Shaping an antibody Fv against toxin ParE1/3/4

How can a binder cover nonpolar side chains while accommodating the charges beside them? This mostly helical site on toxin ParE1/3/4, from Alphaproteobacteria, poses that problem by mixing leucine, valine and phenylalanine with glutamate and arginine. All structures and outcomes here are computed predictions, unconfirmed by experiment.

Target sequence: MKLRYSRGALADLEEIFSYIARDNPRAAARLVERIERVSSLIADQPYIGMVTRNARVRRFPIGNYLIVYEIDVDEVIIQYVRHGARRRPWEGER

Starting Fv: VH: EVQLVESGGGLVQPGGSLRLSCAASGFKYIFHYDHWVRQAPGKGLEWVASIIPIFGRTSYADSVKGRFTISADTSKNTAYLQMNSLRAEDTAVYYCAREPFSGNIYWGQGTLVTVSS VL: DIQMTQSPSSLSASVGDRVTITCRASQSIDNYLAWYQQKPGKAPKLLIYSASSLASGVPSRFSGSRSGTDFTLTISSLQPEDFATYYCQQDYSFSFTFGQGTKVEIK

Binder residues carry H: for the heavy chain or L: for the light chain, and target residues have no prefix. Numbering is sequential along each chain. Each mutant is made from the best design so far, called the template, and compared with it.

1. What do H:Y33I, H:I54L and L:F96Y do together? H:Y33 grazes F17, P25, R26 and A29, H:I54 rests on L10, and L:F96 brushes R26. The mutant comes out far behind in the prediction and is dropped. It has no reliably modelled placement on the target, so contacts cannot show which mutation is responsible.

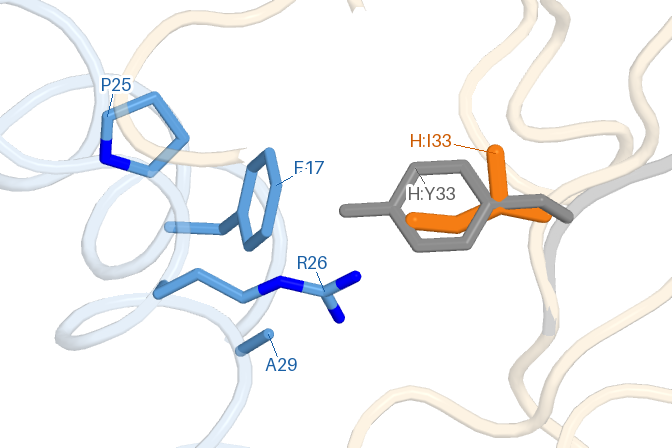
H:Y33I near F17, P25, R26 and A29, with the old side chain gray, the new one orange and target residues blue. The close-ups each come from a single predicted structure, whose polar contacts are dashed; some don't hold up in repeat predictions, and the text doesn't count them.

2. What happens when L:D91Y trades a charge for a ring? The aspartate lies against R26, forming a salt bridge and a backbone hydrogen bond with it. This mutant is expected to be a stronger binder and becomes the template. Tyrosine keeps the packing and hydrogen bond, and an aromatic face beside arginine may more than repay the lost salt bridge.

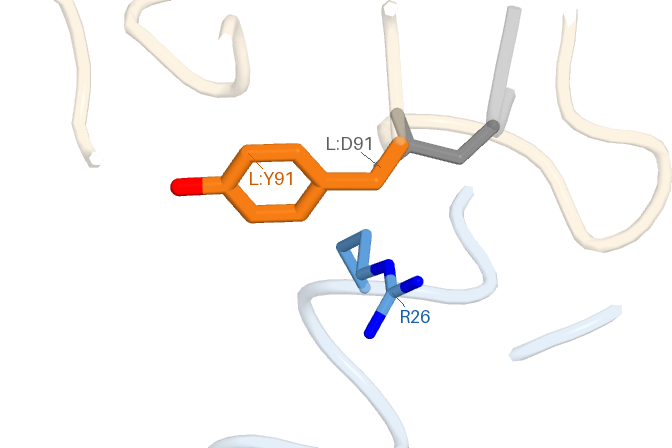
L:D91Y beside target R26.

3. How does H:F55S fare, given that the phenylalanine covers L13, E14 and F17? It falls far behind in the prediction, and the template stands. No dependable complex emerges, probably because small, polar serine cannot cover the nonpolar surface that the ring buried.

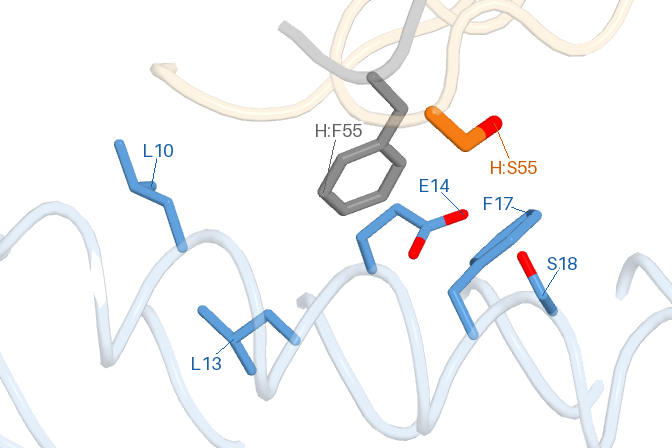
H:F55S with target L10, L13, E14, F17 and S18.

4. Does ring size matter in L:Y91W? The tyrosine has packing and a backbone hydrogen bond with R26. The prediction puts the two designs about level, so tyrosine stays. Tryptophan still lies against R26 and H:F101 gains contact with E33, but the backbone bond goes, as does the bond from L:Y32 to R30. These changes may roughly cancel.

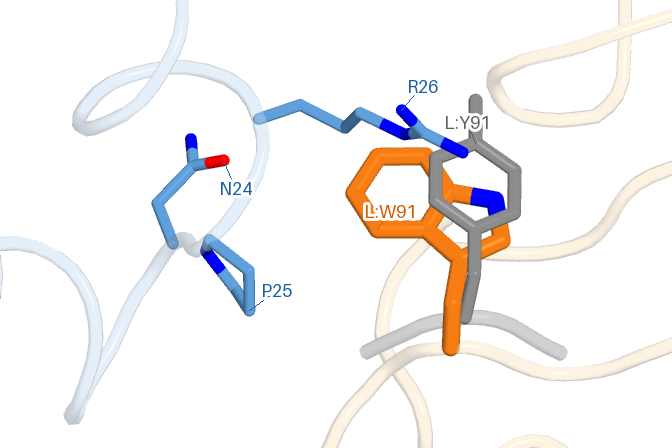
L:Y91W near target N24, P25 and R26, with the old binder laid onto the new pose.

5. What follows when H:S102G removes a side chain that rests against E33? The mutant comes out ahead in the prediction and is the new template. Glycine hardly reaches E33, but H:F101 now presses against that residue and H:Y33 against A29. Extra room or backbone freedom may let these neighbours settle closer.

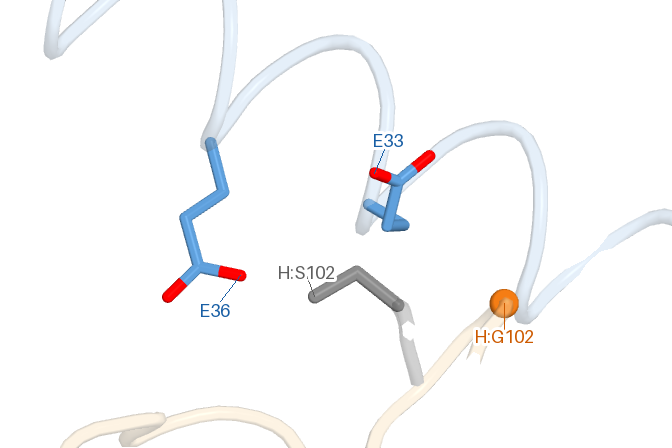
H:S102G near target E33 and E36.

6. What does a hydroxyl do in H:F101Y, where the ring sits among F17, A29, V32 and E33? The mutant is expected to be a much weaker binder and is set aside. Its position on the target is uncertain, but the hydroxyl plausibly crowds a largely nonpolar spot or finds no partner there.

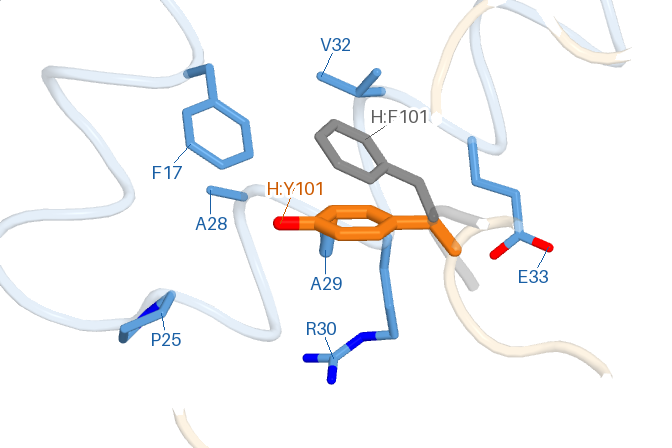
H:F101Y among target F17, A29, V32 and E33.

7. How do H:I30R, H:F31H and H:I52F act in combination? H:I30 contacts Y5, H:I52 contacts F17, and H:F31 nestles among Y5, L10, L13, V32 and E36. The prediction leaves this mutant far behind the template, which is kept. No trustworthy arrangement is found. Added polarity near the leucines or added bulk near F17 could be responsible, but the effects cannot be separated.

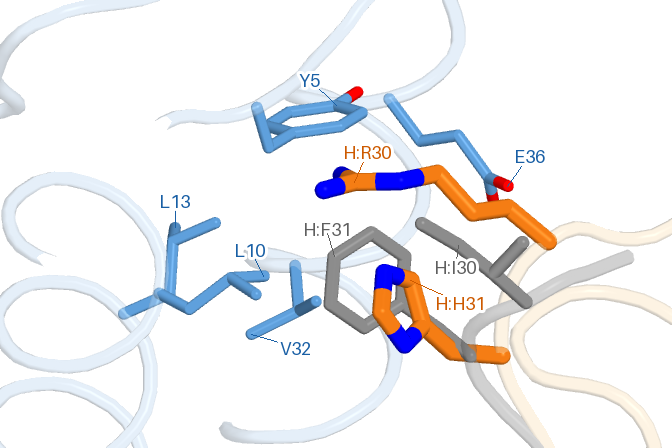
H:F31H and H:I30R, laid onto the template's pose, with target Y5, L10, L13, V32 and E36.

8. What comes of combining H:Y29R, H:I30L and L:A55Q? H:Y29 only skims E36, H:I30 leans on Y5, and L:A55 has no lasting target contact. The mutant is expected to be a stronger binder, and all three mutations enter the template. H:R29 lies along E36 and forms a salt bridge with it, while H:L30 keeps Y5 and adds a backbone hydrogen bond to E36. L:Q55 makes no steady contact, and H:Y33 loses A29. Better engagement of E36 is the likely reason, though no single mutation can be credited.

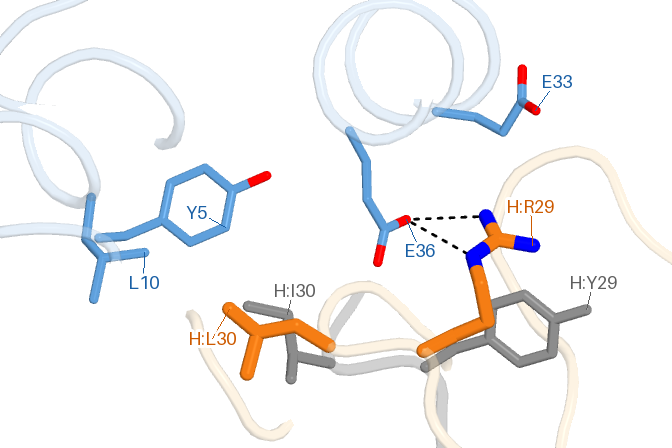
H:I30L and H:Y29R with target Y5, L10, E33 and E36.

9. What does H:G102R bring to a position that scarcely meets E33? It comes out behind in the prediction, so glycine remains. The arginine reaches E33 but also nears the positive R37, while H:R29 gains a salt bridge to E33 and loses its packing against E36. Charge repulsion and crowding may outweigh the gains.

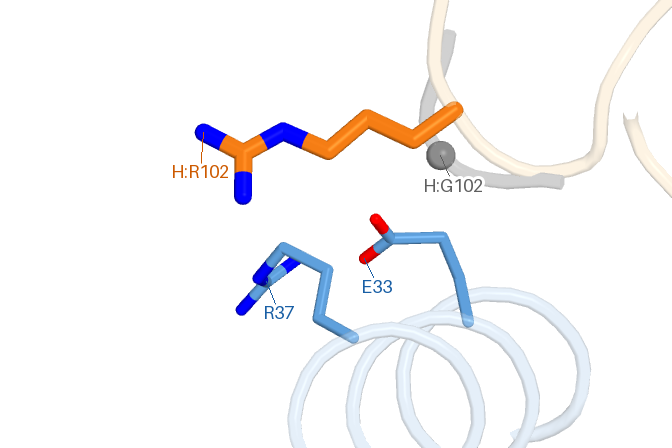
H:G102R with target E33 and R37.

10. How does H:F31W change the fit among Y5, L10, L13, V32 and E36? A much weaker binder is expected, and the template is unchanged. Tryptophan touches the same residues, although H:R29 no longer lies along E36. The contacts hardly explain so large an effect; the bigger ring may strain a snug fit.

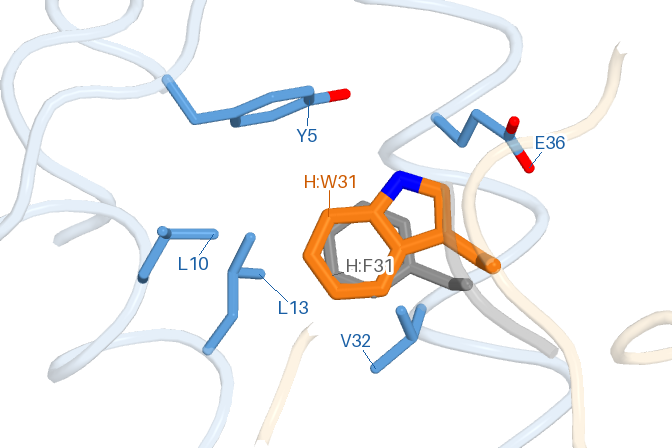
H:F31W among target Y5, L10, L13, V32 and E36.

11. What is the effect of L:Y32T, where tyrosine flanks R26 and hydrogen-bonds to R30? Predicted binding is about unchanged, and the template keeps tyrosine. Threonine holds the R26 contact without bonding to R30, which suggests that this bond adds little.

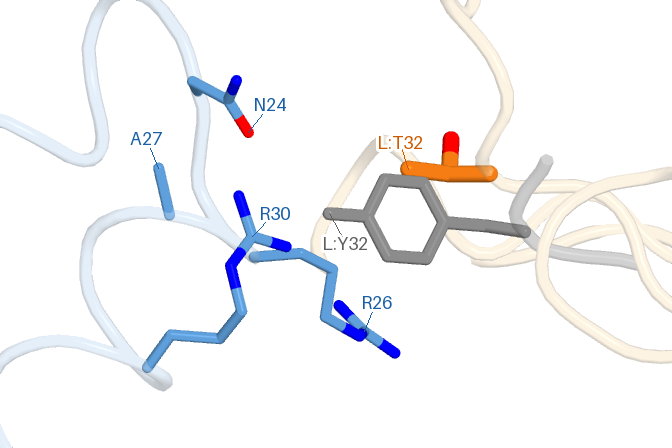
L:Y32T near target N24, R26, A27 and R30.

12. How does H:F55Y affect the ring lying across L13, E14 and F17? The mutant ends up behind in the prediction and is not kept. Tyrosine still meets E14 and F17 and bonds to the E14 backbone, but it loses L13, and H:R57 loses its hydrogen bond to S18. Satisfying the hydroxyl may pull the ring from a better position.

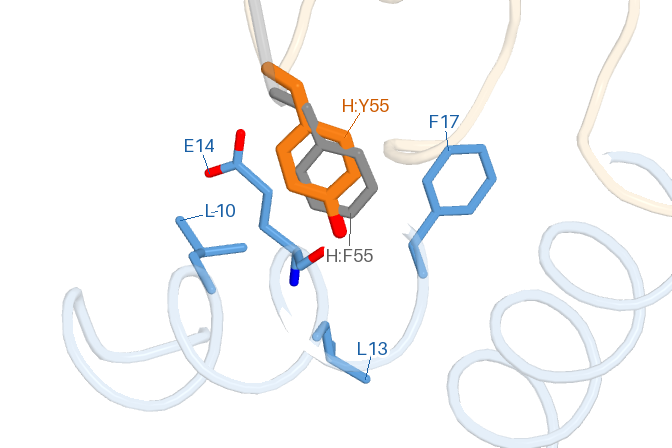
H:F55Y with target L10, L13, E14 and F17.

13. What if H:F101D puts an acid where the ring meets F17, A29, V32 and E33? The mutant is expected to be a far weaker binder, so the template holds. Aspartate retains only E33, whose charge it shares. H:F31 leaves Y5, gaining F17, A29 and a backbone hydrogen bond to E36, while H:R29 loses its hold on E36. Lost nonpolar cover and repulsion probably drive this rearrangement.

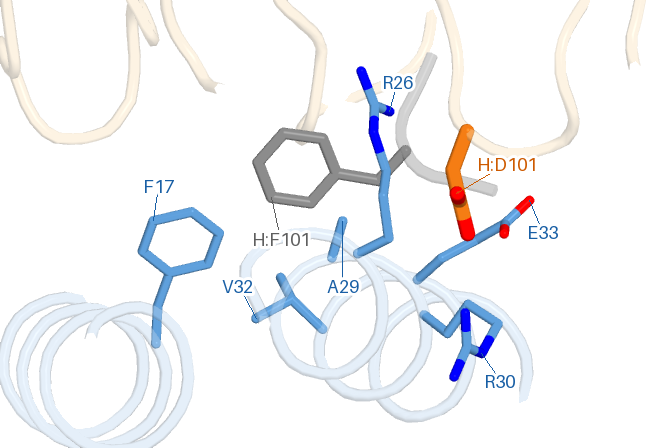
H:F101D with target F17, A29, V32 and E33.

14. Where do H:I52L, H:E99P and H:G102V lead together? H:I52 rests on F17, H:E99 forms a salt bridge with R26, and H:G102 grazes E33. The mutant lands far behind in the prediction and is discarded. Without a credible complex, the removed charge, a stiffened loop and altered packing all remain possible causes.

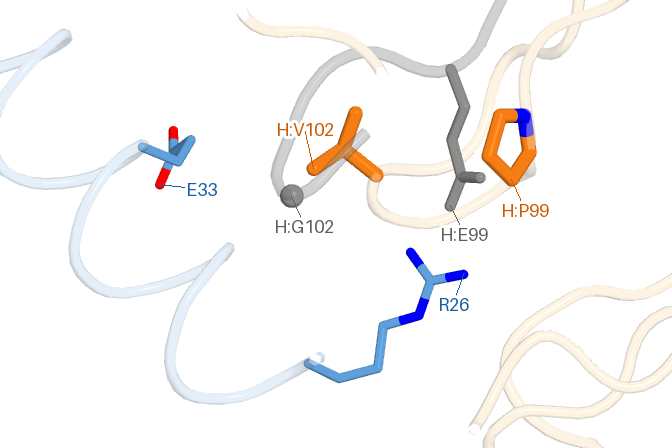
H:G102V and H:E99P, laid onto the template's pose, near target R26 and E33.

15. What about H:Y33P, L:Y32S and L:Y92F, which replace tyrosines around R26? H:Y33 and L:Y32 both lie against it, L:Y32 also bonds to R30, and L:Y92 lightly touches D23, P25 and R26. This is expected to be a much weaker binder, and none of the mutations is kept. Its placement is unresolved. Proline may distort its loop, or removing several contacts at once may cost too much.

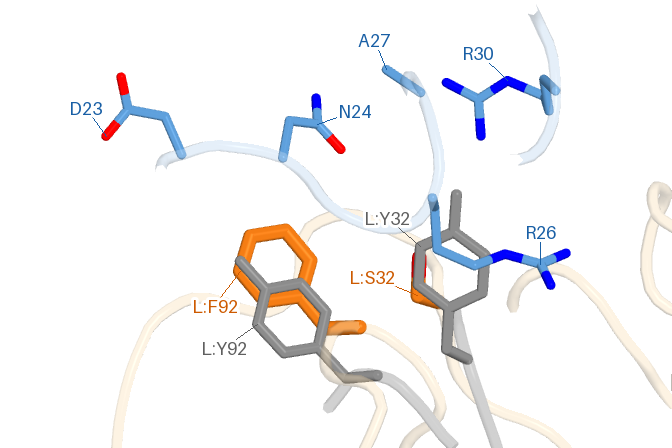
L:Y92F and L:Y32S with target D23, N24, R26, A27 and R30.

16. What does H:Y33L do alone, replacing a ring that rests on R26? It comes out roughly even in the prediction, leaving the template as it is. Leucine makes no steady target contact, but L:F94 now meets F17, P25 and R26, which may compensate.

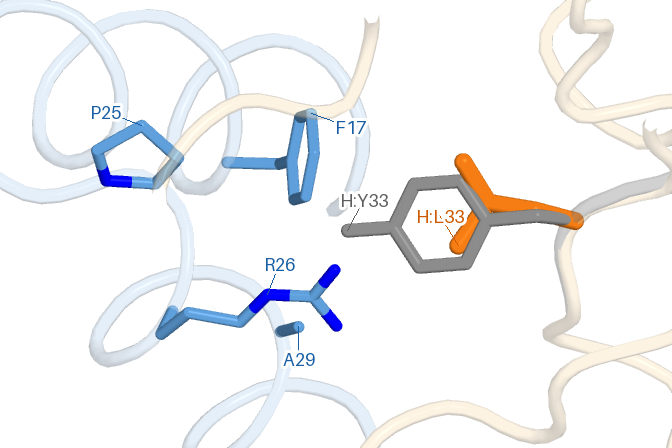
H:Y33L near target F17, P25, R26 and A29.

17. How does H:F31Y play out where phenylalanine contacts Y5, L10, L13, V32 and E36? The prediction places it far behind, and phenylalanine stays. Tyrosine keeps only V32 and E36, while L:Y92 gains contact with P25. The hydroxyl probably cannot be buried comfortably beside the leucines, so the ring shifts.

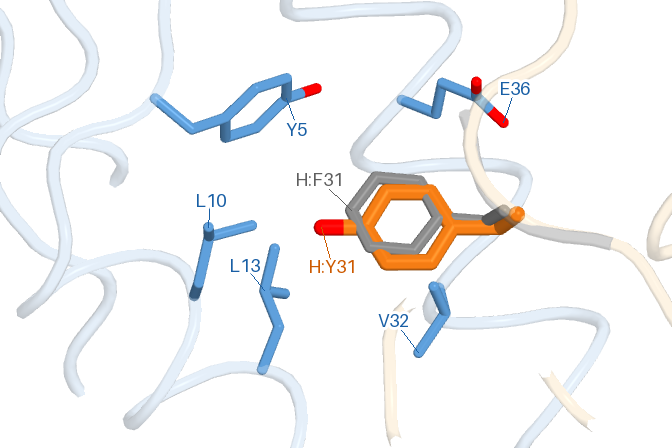
H:F31Y with target Y5, L10, L13, V32 and E36.

The best design overall is mutant 8, which carries H:Y29R, H:I30L, H:S102G, L:A55Q and L:D91Y. It comes out far ahead of the start in the prediction, with a confidently modelled interface.

Final Fv: VH: EVQLVESGGGLVQPGGSLRLSCAASGFKRLFHYDHWVRQAPGKGLEWVASIIPIFGRTSYADSVKGRFTISADTSKNTAYLQMNSLRAEDTAVYYCAREPFGGNIYWGQGTLVTVSS VL: DIQMTQSPSSLSASVGDRVTITCRASQSIDNYLAWYQQKPGKAPKLLIYSASSLQSGVPSRFSGSRSGTDFTLTISSLQPEDFATYYCQQYYSFSFTFGQGTKVEIK

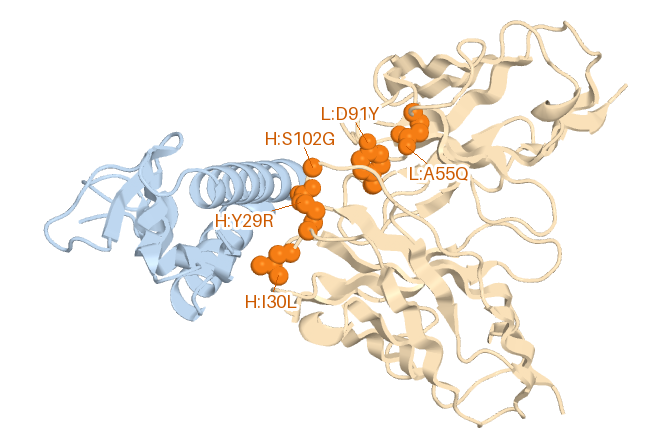
The whole final complex, with the target pale blue, the binder pale orange and side chains that differ from the start as orange spheres.

What does this target want from a binder? The predictions favor a nonpolar core of phenylalanines: H:F31 among Y5, L10, L13 and V32, H:F55 across L13 and F17, and H:F101 against F17, A29 and V32. Every replacement tried at these positions is expected to weaken binding, even tyrosine.

Around that core, they favor an aromatic residue at L:91 against R26, which also pairs with H:E99, and glycine at H:102. Arginine at H:29 and leucine at H:30 both engage E36, though they are favored only as part of a combined change. L:32 accepts threonine and H:33 accepts leucine with little predicted effect. The predictions argue against hydroxyls, charges or extra bulk in the core, and against a long, positive side chain near R37.